The surface that this nanobody covers on its target, a PepSY domain-containing protein from Mesorhizobium sp. YM1C-6-2, comprises a stretch near the N-terminus, one side of a helix and several neighbouring strands.

Target sequence: MTANPAPAQNFCAARAEMVKSLADKFKENPTAVGQIDGSAVIEVFVSEKGSWTILATDTNGQSCVVSAGEGFEFNVAALGEGA

Starting nanobody: QVQLQESGGGLVQAGGSLRLSCAASGSISSNDATGWYRQAPGKQRELLASIIHKGLTIYADSVKDRFTISRDNAKNTVYLQINSLKPEDTAVYYCNSQLLTIFGNGPSYWGQGTQVTVSS

Backbone model:
Amino acid sequence: MTANPAPAQNFCAARAEMVKSLADKFKENPTAVGQIDGSAVIEVFVSEKGSWTILATDTNGQSCVVSAGEGFEFNVAALGEGA
Amino acid sequence: QVQLQESGGGLVQAGGSLRLSCAASGSISSNDATGWYRQAPGKQRELLASIIHKGLTIYADSVKDRFTISRDNAKNTVYLQINSLKPEDTAVYYCNSQLLTIFGNGPSYWGQGTQVTVSS
């Protein structure tokens, strides 16, 4: 394989643009958030149909897609109404 | 073990259009992002557009009004439609498949490139 060792950042953009695209195209909205040692946050976006995307956003507001998929399910106890 | 083959480049008059193709050999992955880049002589390679398996896209501001990225997952192929071409768009166009990571710096693989030349 001819791999160039210099990294490429294929899917990173300003968080606002990423959030809008997820909502508009996939109806995926922010559902959960976690922090990574003060340097970034991870956010899970989920649609009613169960499609999902995980973004990592750094302190400069740049968000990169970490992973995406289908079939997202919550633990029923964790979902609790009004939680 | 992902191999990428670009095609669809060529010579075109200003104002014209081309559709570039990036065919991947290997299994479909929801963990990869495919990006189109270009590099003109003496310049740095620049990202133009990127798409992930489910169809989410991003674009560089400089091309978002003229370029459209899309994918056909059945053919394992990503397309870049490049419209309203200008001589400044003359470059070698590359596709890249990158593993998605939380740091945005996953390993990636490049195709060999396809030349686009826009005459005035």

Residues are numbered sequentially along each chain, not by an antibody scheme. All structures and effects on binding reported here come from computation, not experiment. Each step edits the binder and is compared with the reference, the best design up to that point.

## Step 1: T57G and Q98T

Binder T57, in CDR2, only grazes target F11 and K25, while Q98, in CDR3, rests against target A8. In this binder, T57G with Q98T is predicted to leave binding about the same, and neither edit is kept. T98 makes only slight contact with target Q9, and binder L56 loses target L22, but binder N105 gains a hydrogen bond to target N10. The losses and gains may cancel.

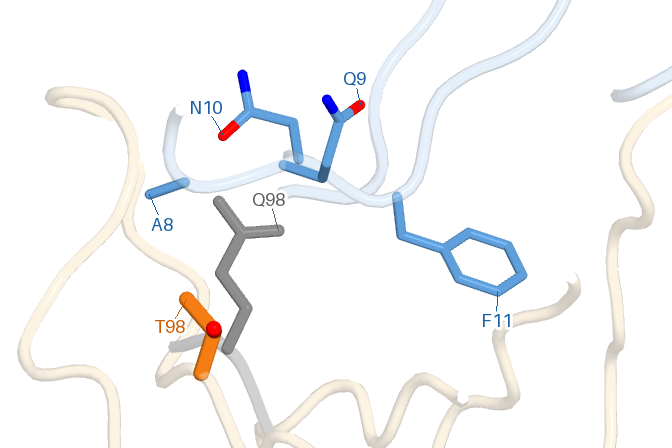
Q98T beside target A8, Q9, N10 and F11, with the old side chain in gray, the new one in orange and target residues in blue. The close-ups each come from a single predicted structure, whose polar contacts are dashed; the discussion ignores those that don't recur across predictions.

## Step 2: G55R

G55, in CDR2, lies at the fringe of target helix residues K25 and F26. The binder bearing G55R is predicted to fall far short of the reference, and is dropped. No reliable complex emerges. Arginine may lack room here, or the loop may need a backbone shape that glycine adopts most easily.

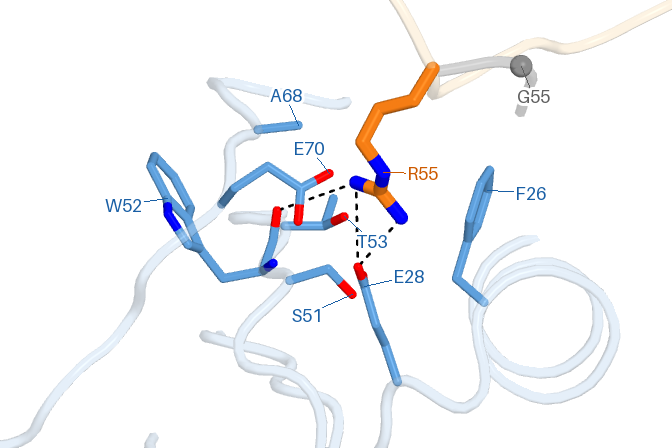
G55R with target F26, E28, W52 and T53 among the surrounding residues.

## Step 3: T57Y

T57, with its light contact to target F11 and K25, now becomes tyrosine. Introducing T57Y greatly lowers the predicted affinity, so threonine stays. The variant cannot be placed on the target with confidence. Since glycine is tolerated in step 1, the added bulk is a likelier problem than the loss of threonine.

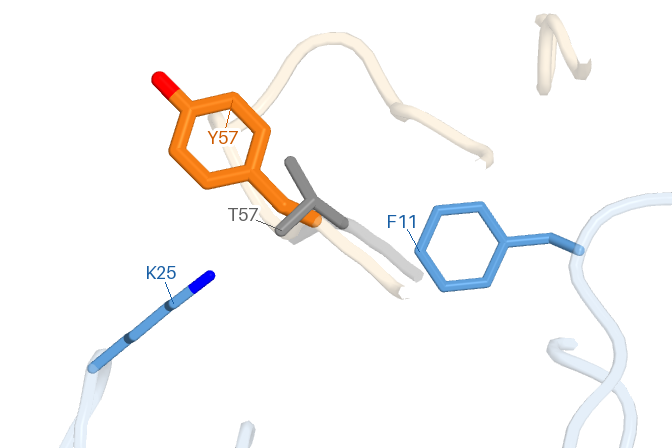
T57Y near target F11 and K25.

## Step 4: G55E

G55E puts an acidic side chain where glycine skirts target K25 and F26. The thing to know about this edit is that it severely weakens the modelled interaction, and it is discarded. Again the binding mode is uncertain. Opposite charges fare equally badly, which points to space or backbone shape as the constraint.

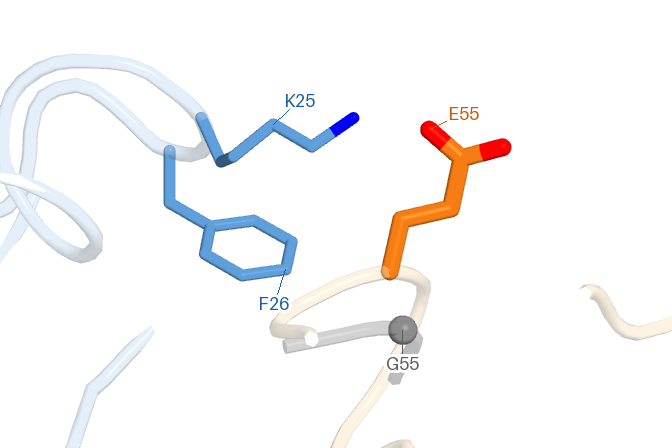
G55E near target K25 and F26.

## Step 5: K54T

K54, in CDR2, lies against target F26, forms a salt bridge with E28, and hydrogen-bonds to T53 and the W52 backbone. In this binder, K54T boosts predicted binding, and the variant becomes the reference. T54 gives up those contacts and settles against target A68, while binder H53 gains both packing and a backbone hydrogen bond with that same alanine. The shorter side chain probably lets the loop sit closer to the strand, which may be worth more than a salt bridge that must compete with water.

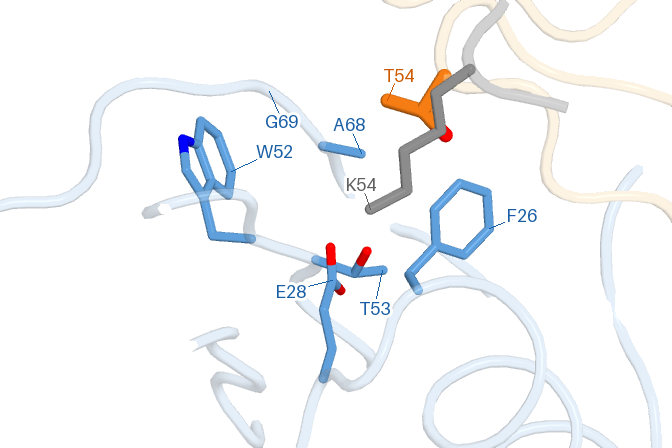
K54T with target F26, E28, W52, T53, A68 and G69.

## Step 6: T54Y

T54Y replaces the threonine resting on target A68 with an aromatic residue. The binder bearing it performs far worse than the reference in the prediction, and is not kept. No dependable structure of the complex results. A rigid ring may not fit where threonine tucks in and a flexible lysine can reach away.

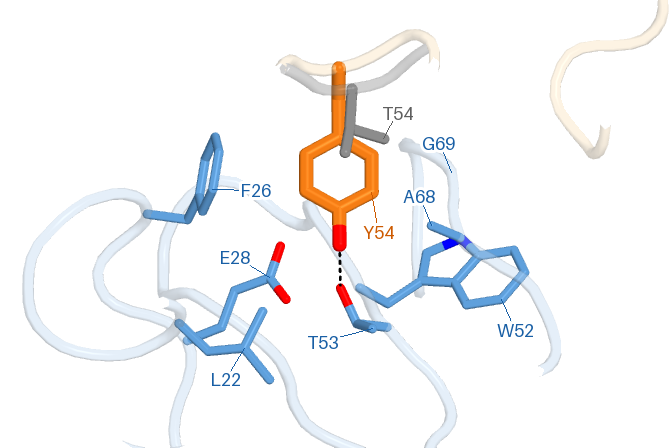
T54Y with target F26, T53 and A68 among its neighbours.

## Step 7: I58V and L100T

I58, in CDR2, leans on target F11, and L100, in CDR3, covers target V65 and V66. Introducing I58V and L100T lowers the expected affinity, and the reference stands. V58 keeps F11 and adds target A13, but T100 hardly reaches the valines. Binder N31 also loses its hydrogen bond to the target V66 backbone, and binder I102 leaves target I36. A short, polar residue on a hydrophobic patch is the likelier cause, though neither edit is tested alone.

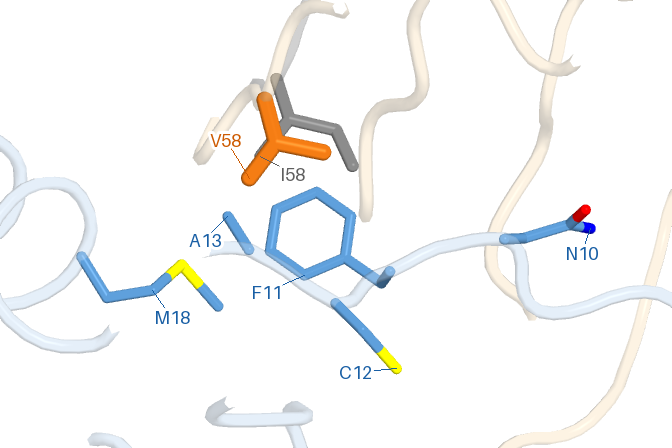
I58V with target N10, F11, C12, A13 and M18.

## Step 8: I58M and L100I

The same positions, facing target F11 and the V65–V66 pair, now receive I58M and L100I. These edits sharply weaken the predicted interaction and are set aside. No credible complex is available to explain why. Both are hydrophobic substitutions, so shape may matter, for example isoleucine's branch close to the backbone, but this step cannot separate them.

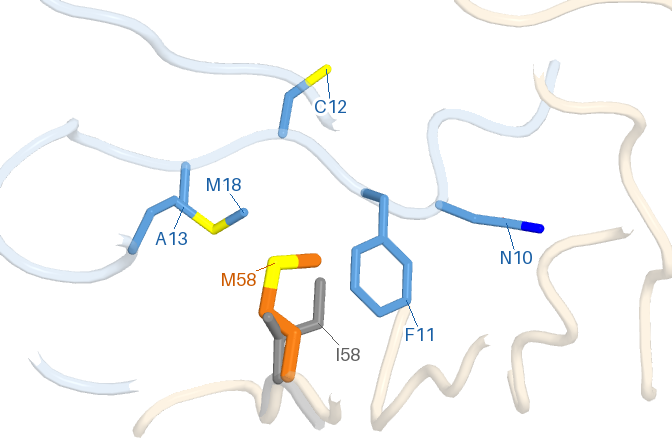
I58M with target N10, F11, C12, A13 and M18.

## Step 9: T54N and L100V

T54N alters the contact with target A68, and L100V shortens the side chain over target V65 and V66. In this binder, the pair greatly reduces computed binding and is rejected. The binder's placement is unresolved, and either edit could be responsible. Still, threonine, isoleucine and valine at position 100 all branch at the β-carbon and all occur in poorer designs, suggesting that leucine's shape suits the patch.

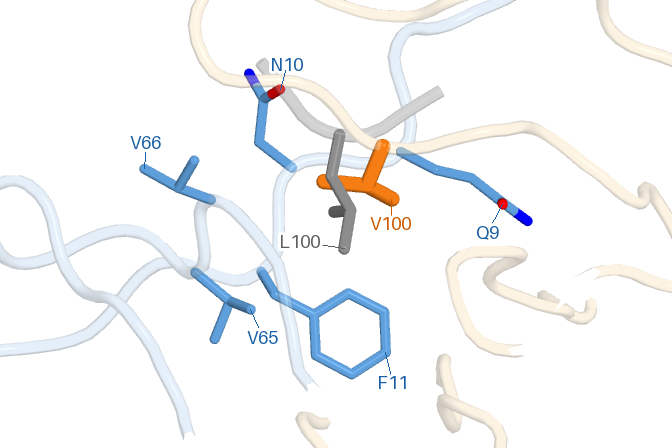
L100V with target Q9, N10, F11, V65 and V66.

## Step 10: N31S and T54L

N31, in CDR1, hydrogen-bonds to target S67 and the V66 backbone, and T54 adjoins target A68. The binder bearing N31S and T54L is predicted to underperform the reference by a wide margin, so both edits are dropped. Without a trustworthy complex, the cause remains open. Serine may be too short for those hydrogen bonds, or leucine may fit poorly beside A68.

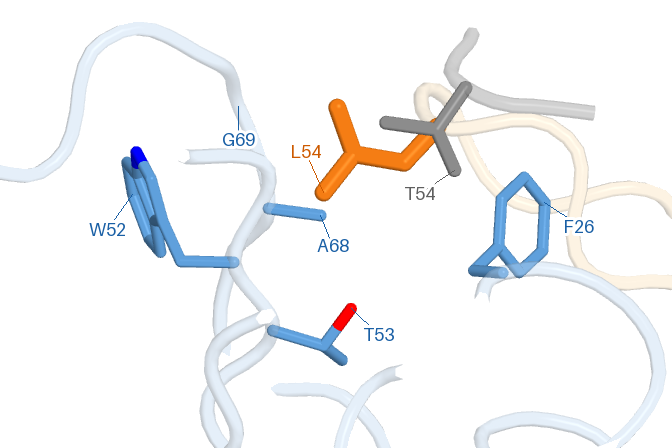
T54L, overlaid on the reference's pose, with target F26, W52, T53, A68 and G69.

## Step 11: L100P and T101P

L100 sits on target V65 and V66, which its CDR3 neighbour T101 only brushes. Introducing L100P and T101P lowers the modelled affinity, and neither is retained. P100 holds V66 alone, and P101 has no lasting target contact. As in step 7, binder N31 and I102 lose contacts too. Consecutive prolines probably constrain the loop while leaving V65 less well covered.

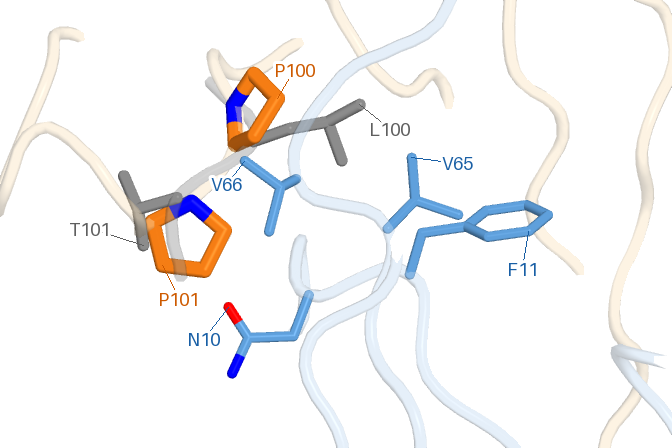
L100P and T101P with target N10, F11, V65 and V66.

## Step 12: I58M and T101S

I58 contacts target F11, and T101 lies at the margin of target V65 and V66. Together, I58M and T101S strengthen the predicted interaction, and both enter the reference. M58 extends from F11 to target C12 and A13, while S101 remains peripheral. Binder Y37 and N96 gain hydrogen bonds with target Q9 and N10, respectively, although binder N31 loses its hold on V66 and S67. Methionine's flexible reach plausibly helps, but serine may contribute. The result also makes L100I the stronger suspect in step 8.

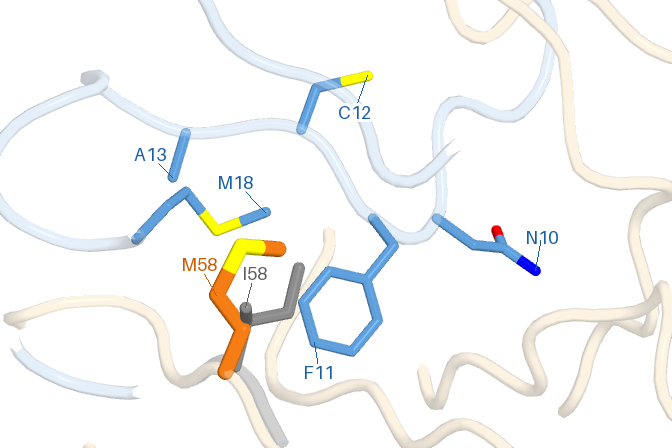
I58M with target N10, F11, C12, A13 and M18.

## Step 13: S108P

S108, late in CDR3, makes only glancing contact with target A8. In this binder, S108P is expected to reduce binding steeply, so serine stays. P108 has no stable target contact, binder Q98 loses A8, and the N96 backbone loses its hydrogen bond to target N10. New contacts with target M18 and V66 evidently do not compensate. Proline restricts the backbone and removes an amide hydrogen, so it may distort the loop that supports these other residues.

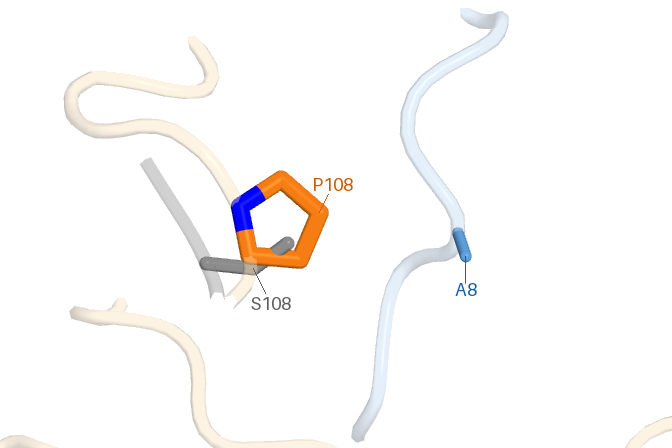
S108P near target A8.

## Step 14: S50D and I51L

In CDR2, S50 hydrogen-bonds to the target N10 backbone and lies against N10 and F11, whereas I51 scarcely meets F11. The binder bearing S50D and I51L ranks far below the reference in predicted binding and is discarded. D50 bonds to the F11 backbone instead, and L51 stays marginal. Binder A33, Y37 and L47 lose contacts with target F11, Q9 and N10, respectively. A charge in this enclosed spot may displace the target segment, although I51L cannot be excluded.

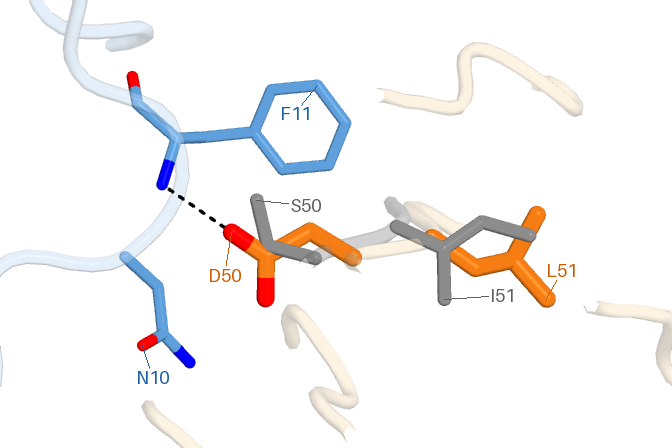
S50D and I51L beside target N10 and F11.

## Step 15: D32E and L56W

D32, in CDR1, has no consistent target contact, while L56, in CDR2, nestles among target F11, S21, L22 and F26. Introducing D32E and L56W raises the predicted affinity, and both are carried forward. W56 keeps leucine's partners, adds target M18, T53, L55 and V65, and hydrogen-bonds to S21. Nearby, the binder T57 backbone bonds to target K25, and M58 reaches target E17 and M18. Since E32 remains out of contact, the likely source of the gain is the indole filling a hydrophobic pocket between helix and strands.

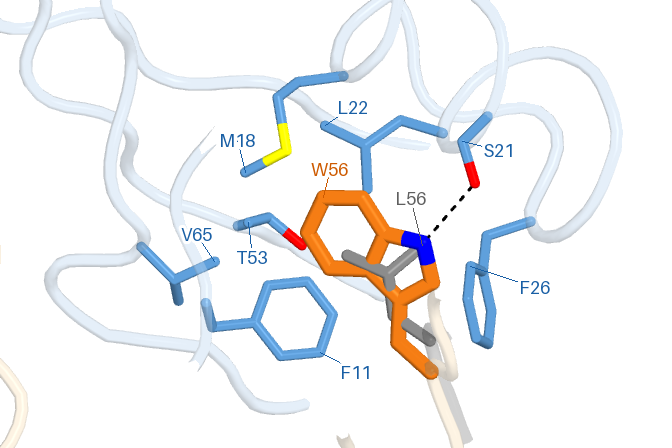
L56W among target F11, M18, S21, L22, F26, T53 and V65.

## Step 16: W56Q

W56Q substitutes glutamine for the tryptophan spanning target F11, the helix and the strands. This edit drastically weakens the computed interaction, and tryptophan is retained. Q56 manages only contact with target F26 and a hydrogen bond to target T53, and binder H53, T57 and M58 lose contacts as well. A smaller, polar side chain seems unable to fill the pocket or steady the loop.

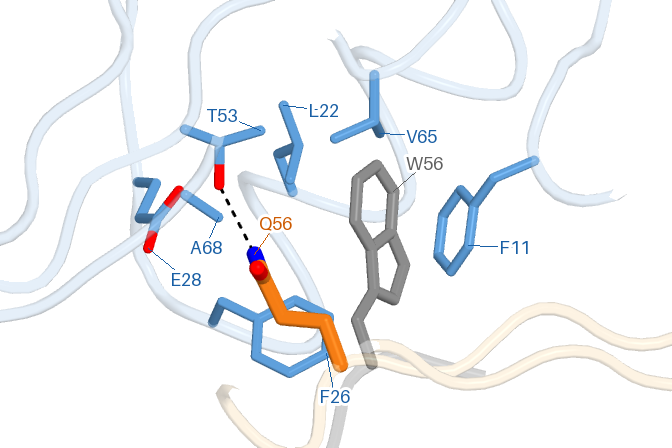
W56Q with target F11, L22, F26, T53 and V65 among the nearby residues.

## Step 17: I52L and W56L

I52, in CDR2, touches target F11 and V65, both of which also line the pocket around W56. In this binder, I52L with W56L reduces predicted binding, leaving the reference unchanged. L52 keeps the same partners, but L56 no longer reaches target M18, T53, L55 or V65, and the hydrogen bonds to S21 and K25 disappear. The loss is milder than with glutamine, consistent with leucine having suitable chemistry but too little volume, though I52L may play a part.

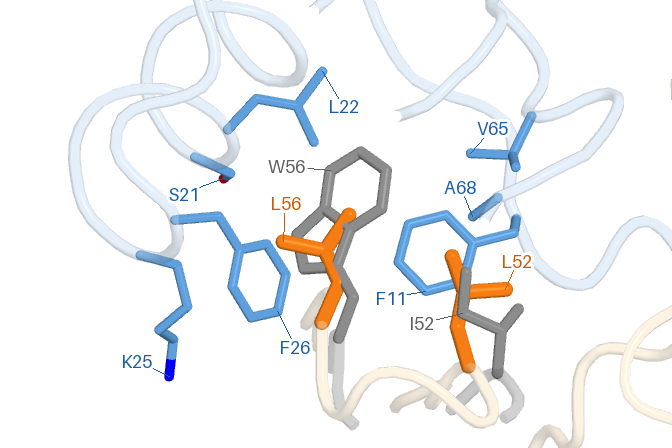
W56L and I52L with target F11, S21, L22, K25, F26, V65 and A68.

## Step 18: Q98K

Q98 now lies against target A8 and N10 and hydrogen-bonds to the backbone of each. The binder bearing Q98K is predicted to do much worse than the reference, and is not adopted. K98 stays against both residues but forms neither bond. Binder A33 and Y37 lose hydrogen bonds to N10, and R45 leaves target P5. Because neutral threonine is tolerated in step 1, albeit in an earlier design, lysine's charge and length may be what disturbs this network.

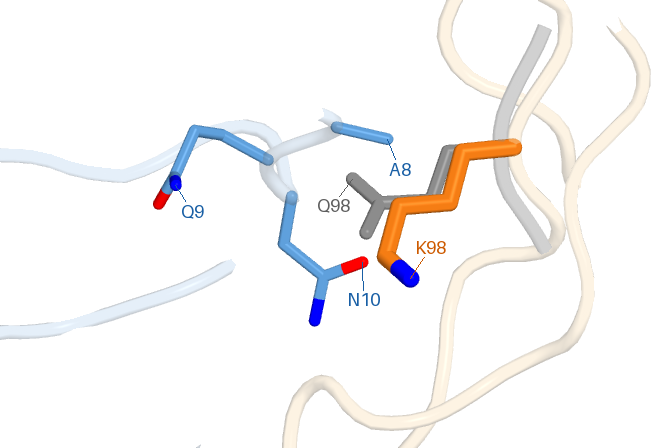
Q98K beside target A8, Q9 and N10.

## The resulting design

The best design overall is that of step 15, carrying D32E, K54T, L56W, I58M and T101S. Its interface is modelled with confidence, and its predicted binding is far better than that of the starting nanobody.

Final nanobody: QVQLQESGGGLVQAGGSLRLSCAASGSISSNEATGWYRQAPGKQRELLASIIHTGWTMYADSVKDRFTISRDNAKNTVYLQINSLKPEDTAVYYCNSQLLSIFGNGPSYWGQGTQVTVSS

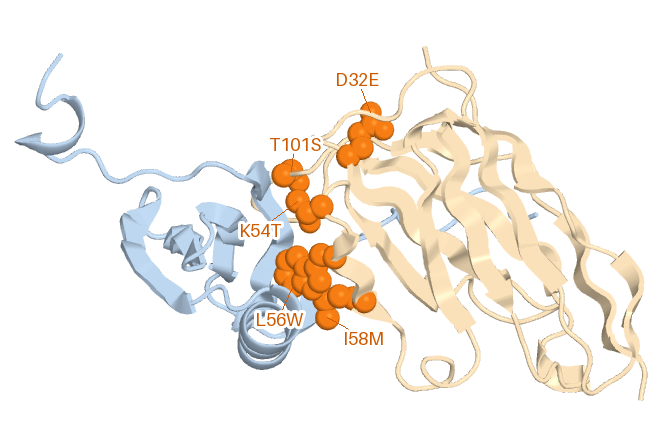
The whole final complex, with the target in pale blue, the binder in pale orange and side chains that differ from the start as orange spheres.

The predictions favor a binder that surrounds target F11 and fills the adjoining pocket. Tryptophan suits position 56, between target M18, L22, F26 and V65, with hydrophobic support from I52 and, probably, a flexible methionine at 58. Compact threonine at 54 appears to let CDR2 settle on target A68, and leucine is the preferred residue tried at 100, over target V65 and V66. Target A8 to N10 calls for neutral hydrogen-bonding partners, supplied by binder Y37, S50, N96 and Q98.

The same predictions argue against replacing G55 with a charged residue, placing tyrosine at 54 or 57, shrinking W56, or putting lysine at 98 or proline at 108. On the weaker evidence of paired edits, they also disfavor aspartate at 50, β-branched residues at 100 and prolines at 100 and 101.